An antibody Fv against a Myb-like domain from Emiliania huxleyi

The surface this Fv covers on the Myb-like domain-containing protein of Emiliania huxleyi takes in the end of one helix, the loop that follows it, and an arginine-rich stretch of a later helix. Every structure and effect on binding described here is a prediction, presumably a sensible one, and none has been measured.

The target: MSWSAEEDEVIVTAVRELGPRWCAVAARLPSRTDQAIRNRWNRLQQRARVQARQAHNMQAMMHSAAGLVGGIGQPGLHT

The starting Fv: VH: QVQLKQSGPGLVQPSQSLSITCTVSGFSISKFLFHWVRQSPGKGLEWLGVIYTKGDTDYNTPFTSRLSINKDNSKSQVFFKMNSLQSNDTAIYYCARLYVTLYDYDDYWGQGTLVTVSA VL: DILLTQSPVILSVSPGERVSFSCRASQSIEDFLHWYQQRTNGSPRLLIKYASELASGIPSRFSGSGSGTDFTLSINSVESEDIADYYCQQEYSMPRTFGAGTKLELK

A model of the two together, with the target as the first chain:
């Protein structure tokens, strides 16, 4: 079953608030298992790195034409 | 201007406790994680722990029995307490808000607090 | 804990020279490797995030490369303000760990 943007935001918010305590995160997503949430969180971090790289490249390209500030806040914490 | 200002240096006797306050200005601390890192001649840079936005913590394993990190959002303060200091705990202690890709905020460090544990 | 081994311990160079700093991880850390600069009496300053992305405000003479276990920080033309200690730091697994550092000095 695919993951919704709302479910992803729940994971990101919970990890920021509580850390990687998967049992506590799963309490906020009762239809998902601890392991599924952990796996999704890992994929969200990988996706965030790709998106940050793309935003950095776009900012560097636009820097010569406009002072656009790059970076978009996205889910996923390693700490 | 964003600033993490740490309480001043300290001389600590063996087996006593260390307390450092990190006072934050320029942003609300309720939305960010805060880390503590120390730097010593013997072990270099050493990560000590993190406090999450709702107050949960994770500590580096050697410190779990003697380290406590807390915060007070209304005072914009993060607190570090470590018990049972020994001479090898002599170090510069830093509070830091580390970069998080998903929120794209800058990395900020306090000025450091030199702590000397007498022999 | 993941061990980061930096080499060499000291780099001595003349202004304008190209230098490279090595960091090797004891296991794969993918690209979760950051580089920090620390000047005398200063706090650490983030230079490179995720192995290769310049942090905000960092001059383009700095670059990073690598993935897995082997990582390189480079300065393509050293300036006098680059005299500092350089540390790699991994964020792949808790606890975060740092290398022992490489000192950059002028001849």
């Amino acid at each position: 079953m695919s993951w919704s943007a709302e479910e992803d935001e729940v994971i990101v918010t919970a990890v920021r608030e509580l850390g990687p305590r998967w049992c506590a995160v799963a309490a906020r997503l009762p239809s998902r298992t601890d392991q599924a949430i952990r796996n999704r969180w890992n994929r969200l971090q990988q996706r965030a790195r790709v998106q940050a790289r793309q935003a950095h490249n776009m900012q560097a390209m636009m820097h010569s034409a406009a002072g656009l500030v790059g970076g978009i806040g996205q889910p996923g914490l390693h700490t | 201007q964003v600033q993490l200002k740490q309480s001043g240096p300290g001389l600590v006797q063996p087996s006593q406790s260390l307390s450092i306050t990190c006072t934050v200005s320029g942003f609300s601390i309720s939305k960010f994680l805060f880390h503590w890192v120390r730097q010593s001649p013997g072990k270099g840079l050493e990560w000590l722990g993190v406090i999450y936005t709702k107050g949960d913590t994770d500590y580096n394993t050697p410190f779990t029995s003697r380290l406590s990190i807390n915060k007070d959002n209304s005072k914009s303060q993060v607190f570090f307490k470590m018990n049972s200091l020994q001479s090898n705990d002599t170090a510069i202690y830093y509070c830091a808000r580390l970069y998080v890709t998903l929120y794209d905020y800058d990395d900020y460090w306090g000025q450091g607090t030199l702590v000397t544990v007498s022999a | 804990d993941i061990l980061l081994t930096q080499s060499p311990v000291i780099l001595s160079v003349s202004p304008g020279e190209r230098v490279s700093f090595s960091c090797r991880a004891s296991q794969s850390i993918e690209d979760f490797l950051h580089w920090y600069q620390q000047r005398t009496n200063g706090s650490p300053r983030l230079l490179i995030k995720y192995a290769s992305e310049l942090a905000s405000g960092i001059p383009s003479r700095f670059s990073g490369s690598g993935s897995g276990t082997d990582f390189t920080l480079s300065i393509n033309s050293v300036e006098s303000e680059d005299i500092a200690d350089y540390y790699c730091q991994q964020e792949y697994s808790m606890p975060r760990t740092f290398g022992a550092g490489t000192k950059l000095e002028l001849k």

Numbering is sequential along each chain. Binder residues carry VH or VL, and unlabelled residues belong to the target. At the start, CDR-H2 lies along R16 to R21, CDR-H3 reaches R16 and A48, and VL meets R49 and R53. Each mutant is built on the best design so far and compared with it.

The first swap is VH T53K, in CDR-H2, where the threonine rests against R16 and makes a backbone hydrogen bond with it. The mutant ranks far worse and is dropped. It has no reliable pose, though a long cation beside an arginine is a plausible liability.

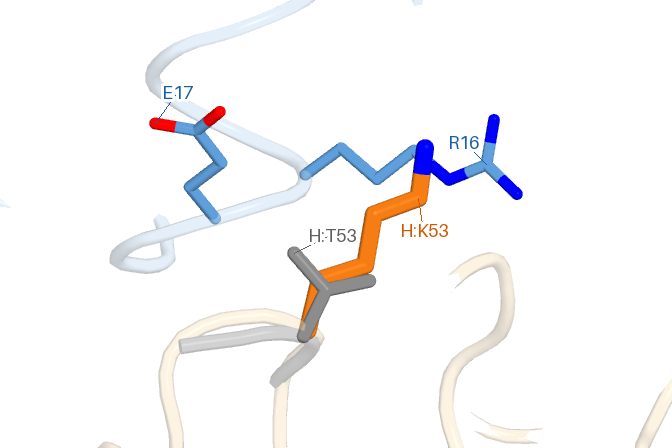
VH T53K overlaid on the earlier pose near R16 and E17, with the old side chain gray, the new one orange and target residues blue. Dashes in these pictures mark polar contacts in a single prediction; some don't hold up in repeat predictions, and the text doesn't count them.

Next door, VH Y52Q replaces a tyrosine lying across L18, G19 and P20. This is predicted to be damaging. Again the placement is uncertain, but glutamine presumably cannot cover that nonpolar turn as a flat ring does.

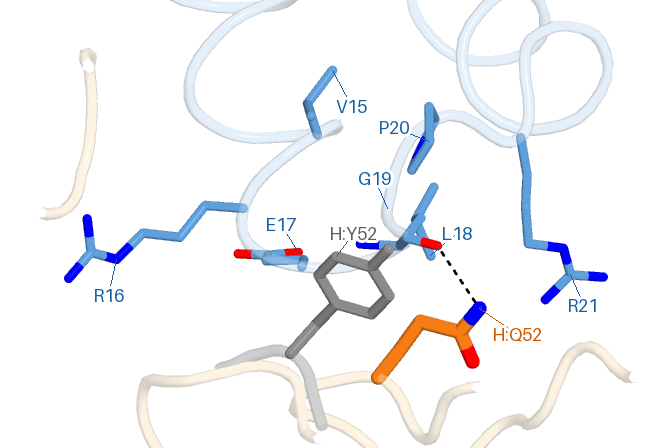
VH Y52Q with the target segment V15 to R21.

VH Y52W+K54L changes the same tyrosine along with a lysine that touches E17 and bonds to it backbone to backbone. The pair is computed to be favorable and is kept. The tryptophan adds R16 to the tyrosine's contacts, the leucine preserves both E17 interactions, and VH D56 now touches R21. The broader ring may help, but neither swap can be credited alone.

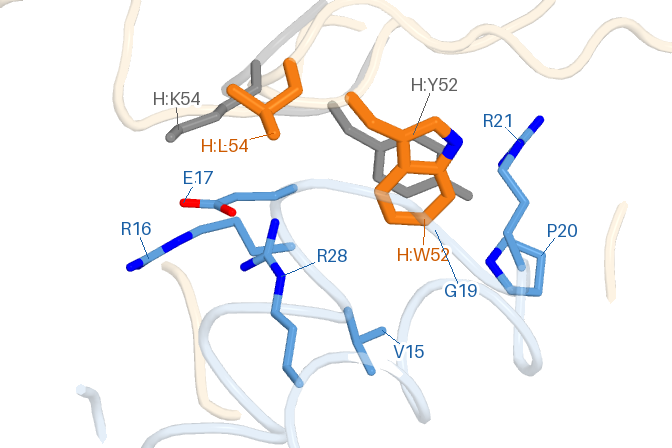
VH Y52W+K54L with V15 to E17, G19 to R21, and R28.

VH D58E lengthens the CDR-H2 aspartate that forms a salt bridge with R21. It is predicted to be severely damaging, and no dependable pose emerges. Since the charge is unchanged, the bridge probably depends on the shorter reach of aspartate.

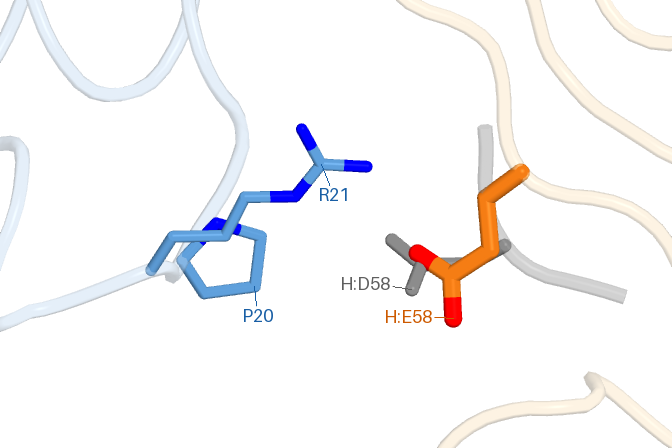
VH D58E beside P20 and R21.

In CDR-H3, VH V100F replaces a valine that only grazes H78. The mutant is predicted to bind better and becomes the best design so far. The phenylalanine settles against W41, likely burying aromatic surface that valine could not reach.

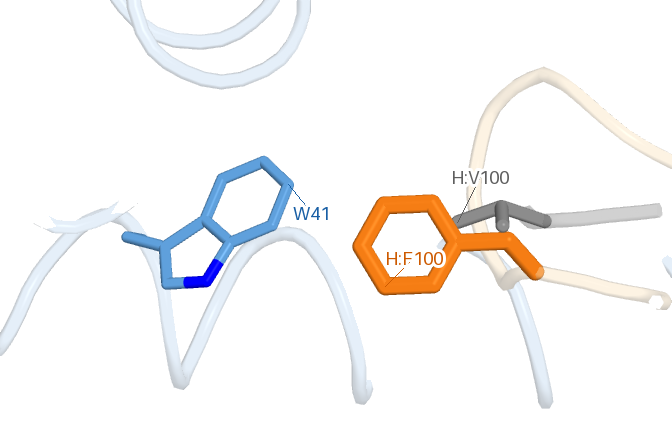
VH V100F beside W41.

VH D56A removes a CDR-H2 carboxylate that by now both touches R21 and pairs with its charge. This is predicted to be advantageous and is carried forward. Alanine contacts L18 and R21, and VH W52 gains V15, while VH L33 eases off R16 and VH L102 leaves V12 and L44. Perhaps a methyl suits the edge of L18 better than a charge, with VH D58 already serving R21.

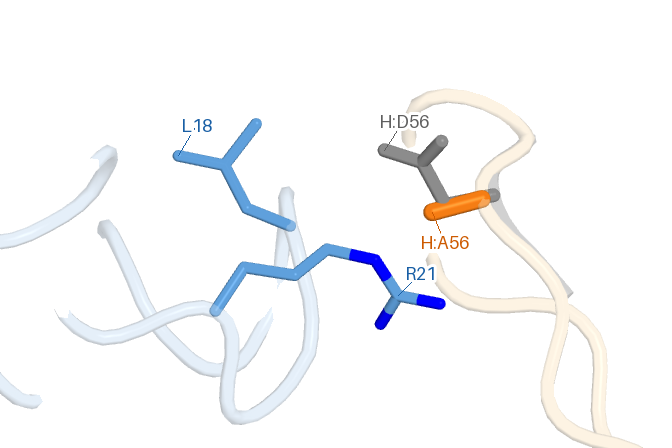
VH D56A with L18 and R21.

VH T53K is tried again in this background, where the threonine also makes a second hydrogen bond to the R16 backbone. It ranks far worse. The lysine lies against R16 and E17 and keeps the backbone pairing, but the second bond goes, the pose shifts, and VH W52 loses V15. The short hydroxyl side chain seems to help seat the loop.

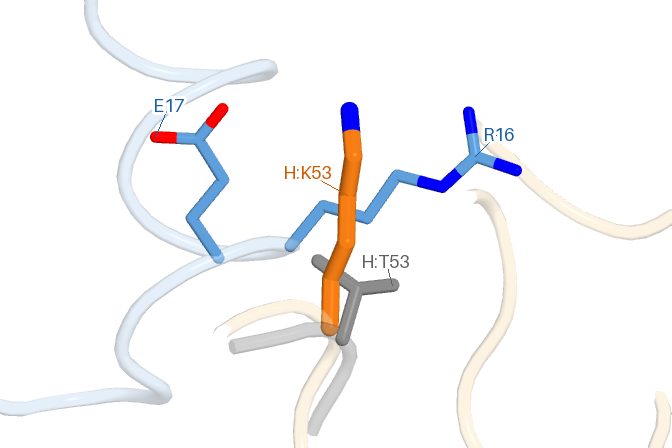
VH T53K with R16 and E17.

VL L54M alters a CDR-L2 leucine with no consistent target contact. The swap is predicted to be tolerated, with no gain, so leucine stays. Methionine merely brushes H56, apparently too little to matter.

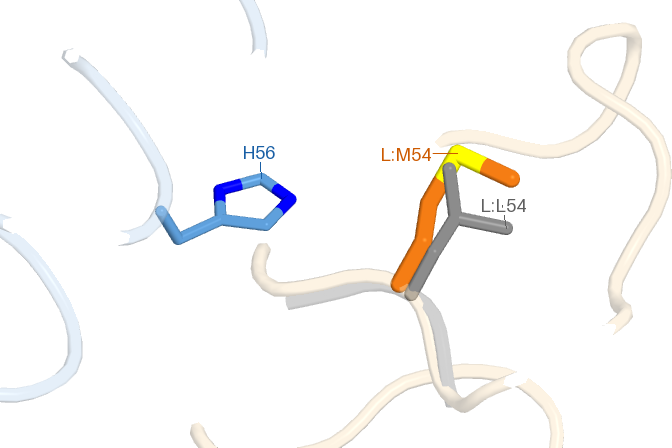
VL L54M near H56.

VH L33S, in CDR-H1, replaces a leucine now only just in reach of R16. It is computed to be strongly unfavorable. Serine makes no lasting contact, VH W52 loses V15 and R16, and VH A56 loses L18, although VH F100 picks up V15. The leucine may matter mainly as a nonpolar support for CDR-H2.

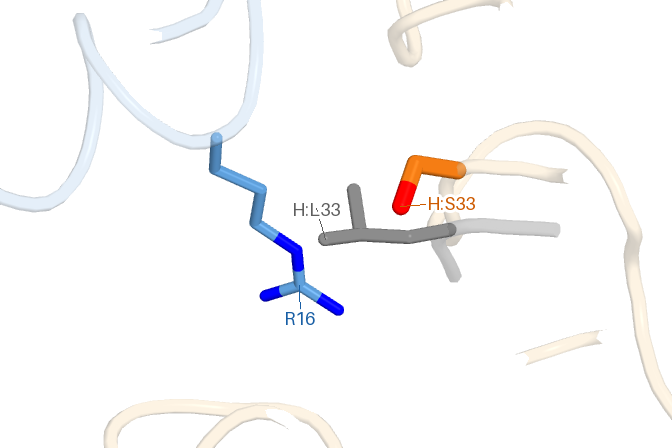
VH L33S near R16.

VH T53R puts arginine in place of the threonine with its two hydrogen bonds to R16. The mutant is predicted to bind far worse. Only the backbone pairing survives of the two bonds, and the new side chain, lying against R16 and E17, brings its positive charge close to that of R16. VH K31, VH W52 and VH A56 each lose a contact. As with lysine, bulk, repulsion and the missing hydroxyl could all contribute.

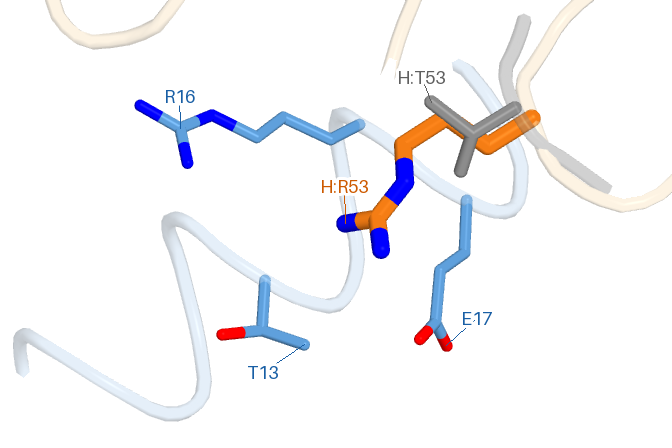
VH T53R with T13, R16 and E17.

VH F32Y adds a hydroxyl to a CDR-H1 ring that skims R16. It ranks about level and is not adopted. The tyrosine has no stable contact with the target, so the hydroxyl presumably has little to offer.

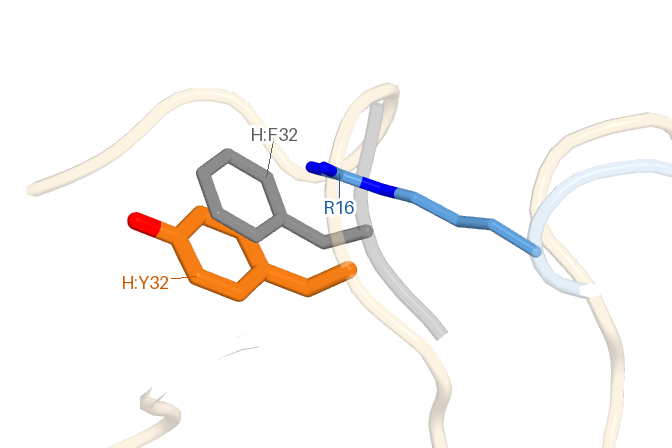
VH F32Y near R16.

VL S56G trims a CDR-L2 serine that makes no regular contact. The change is computed to be neutral, and serine remains. Glycine does not engage the target either.

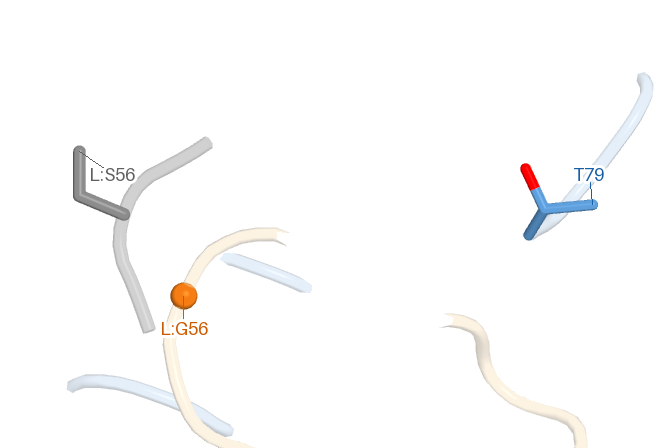
VL S56G with T79.

In CDR-L1, VL F32I replaces a ring that lies against R49. The mutant ranks better and is the new best design so far. Isoleucine holds the R49 contact while CDR-H3 rearranges: VH T101 gains R49, VH L102 trades W41 for L44, and VH Y103 gains V15. Both VH K31 and VH Y103 give up hydrogen bonds to R16. The smaller side chain may let CDR-H3 settle more comfortably, though these mixed changes leave the cause open.

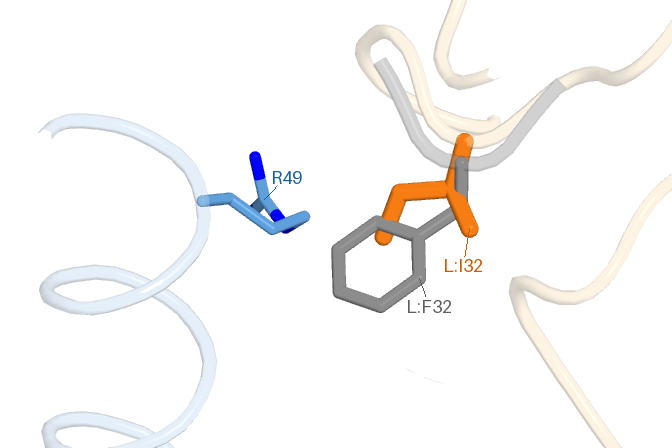
VL F32I beside R49.

VL Y50D changes a CDR-L2 tyrosine that leans on R49 and has a backbone hydrogen bond with R53. It is predicted to bind worse. Aspartate keeps both interactions, but VL E53 loses its packing and salt bridge with R53, and VH Y103 loses its hydrogen bond to W41. A few contacts appear elsewhere, yet even between two arginines an acid seems a poor substitute for the ring.

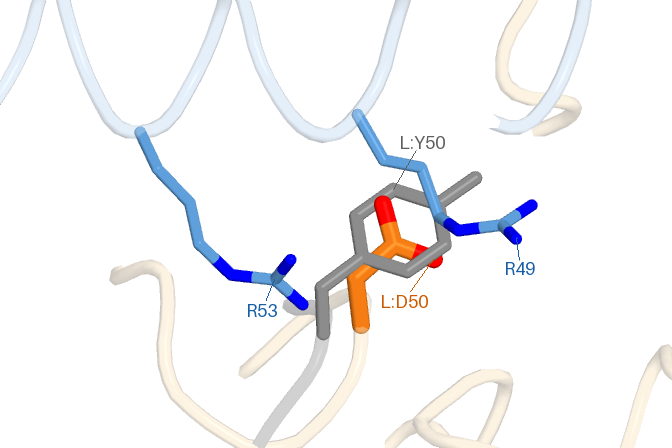
VL Y50D with R49 and R53.

VL Y50A cuts that tyrosine, with the same R49 and R53 contacts, down to a methyl. This is computed to be unfavorable. Alanine scarcely reaches R53, and VL E53 again lets go of that arginine. The shared loss suggests that the ring helps hold the neighboring salt bridge in place.

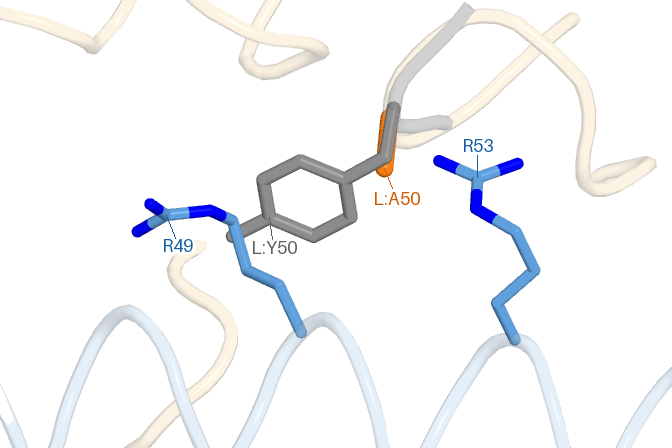
VL Y50A with R49 and R53.

VH L33V shortens the leucine at the fringe of R16. It is predicted to be tolerated without improvement, and leucine is retained. Valine grazes R16 too, while contacts elsewhere come and go. Set beside the serine result, this suggests that nonpolar bulk matters more here than exact shape.

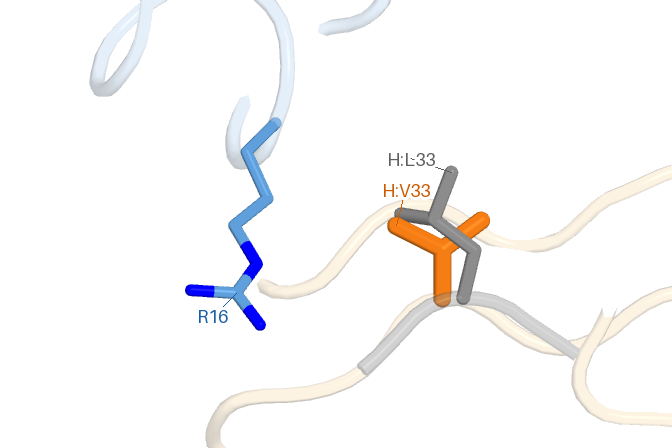
VH L33V near R16.

VH L54K+D58E restores lysine at the position touching E17 and lengthens the aspartate paired with R21. The mutant ranks worse and is set aside. Lysine keeps the E17 contacts, but glutamate loses the salt bridge and only brushes P20, and VH A56 comes off R21. The earlier single swap makes VH D58E the likelier cause, although the lysine's share is unknown.

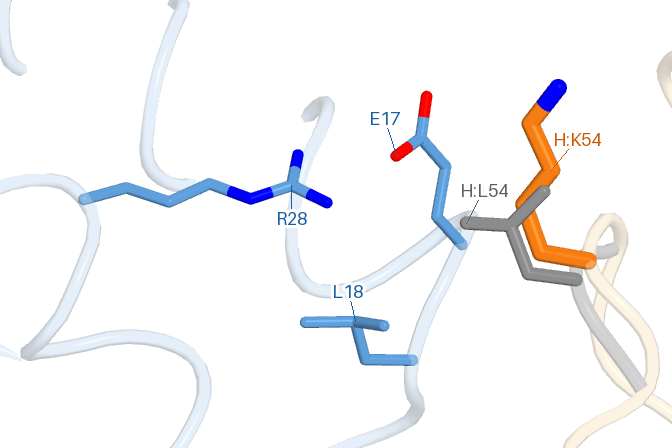
VH L54K with E17, L18 and R28.

The best design overall carries VH Y52W+K54L+D56A+V100F and VL F32I. It is predicted to bind far better than the starting Fv, with a confidently modelled interface.

Its sequence: VH: QVQLKQSGPGLVQPSQSLSITCTVSGFSISKFLFHWVRQSPGKGLEWLGVIWTLGATDYNTPFTSRLSINKDNSKSQVFFKMNSLQSNDTAIYYCARLYFTLYDYDDYWGQGTLVTVSA VL: DILLTQSPVILSVSPGERVSFSCRASQSIEDILHWYQQRTNGSPRLLIKYASELASGIPSRFSGSGSGTDFTLSINSVESEDIADYYCQQEYSMPRTFGAGTKLELK

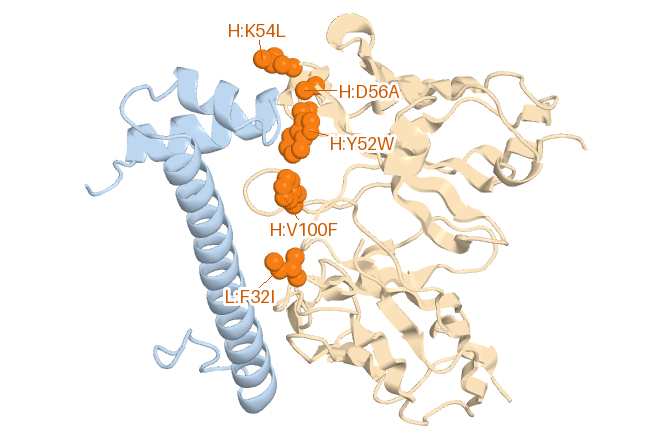
The whole final complex, with the target pale blue, the binder pale orange and side chains that differ from the start as orange spheres.

Along V15 to R21, the predictions favor a broad aromatic at VH 52, threonine at VH 53 against R16, alanine at VH 56 beside L18, and aspartate at VH 58 for R21. Leucine at VH 54 fits alongside E17, though it was never tested alone, and VH 33 takes leucine or valine. The nonpolar patch of V12, W41, L44 and A48 is covered by VH F100, VH L102 and VH Y103, with phenylalanine preferred over valine against W41. Around R49 and R53, the favored design has isoleucine at VL 32, tyrosine at VL 50, and salt bridges from VL E30, VL D31 and VL E53.

The predictions argue against long cations at VH 53, glutamine at VH 52, glutamate at VH 58, serine at VH 33, and small replacements for the VL 50 ring. Although this surface is rich in arginine, an acid appears to help only where its length and position fit.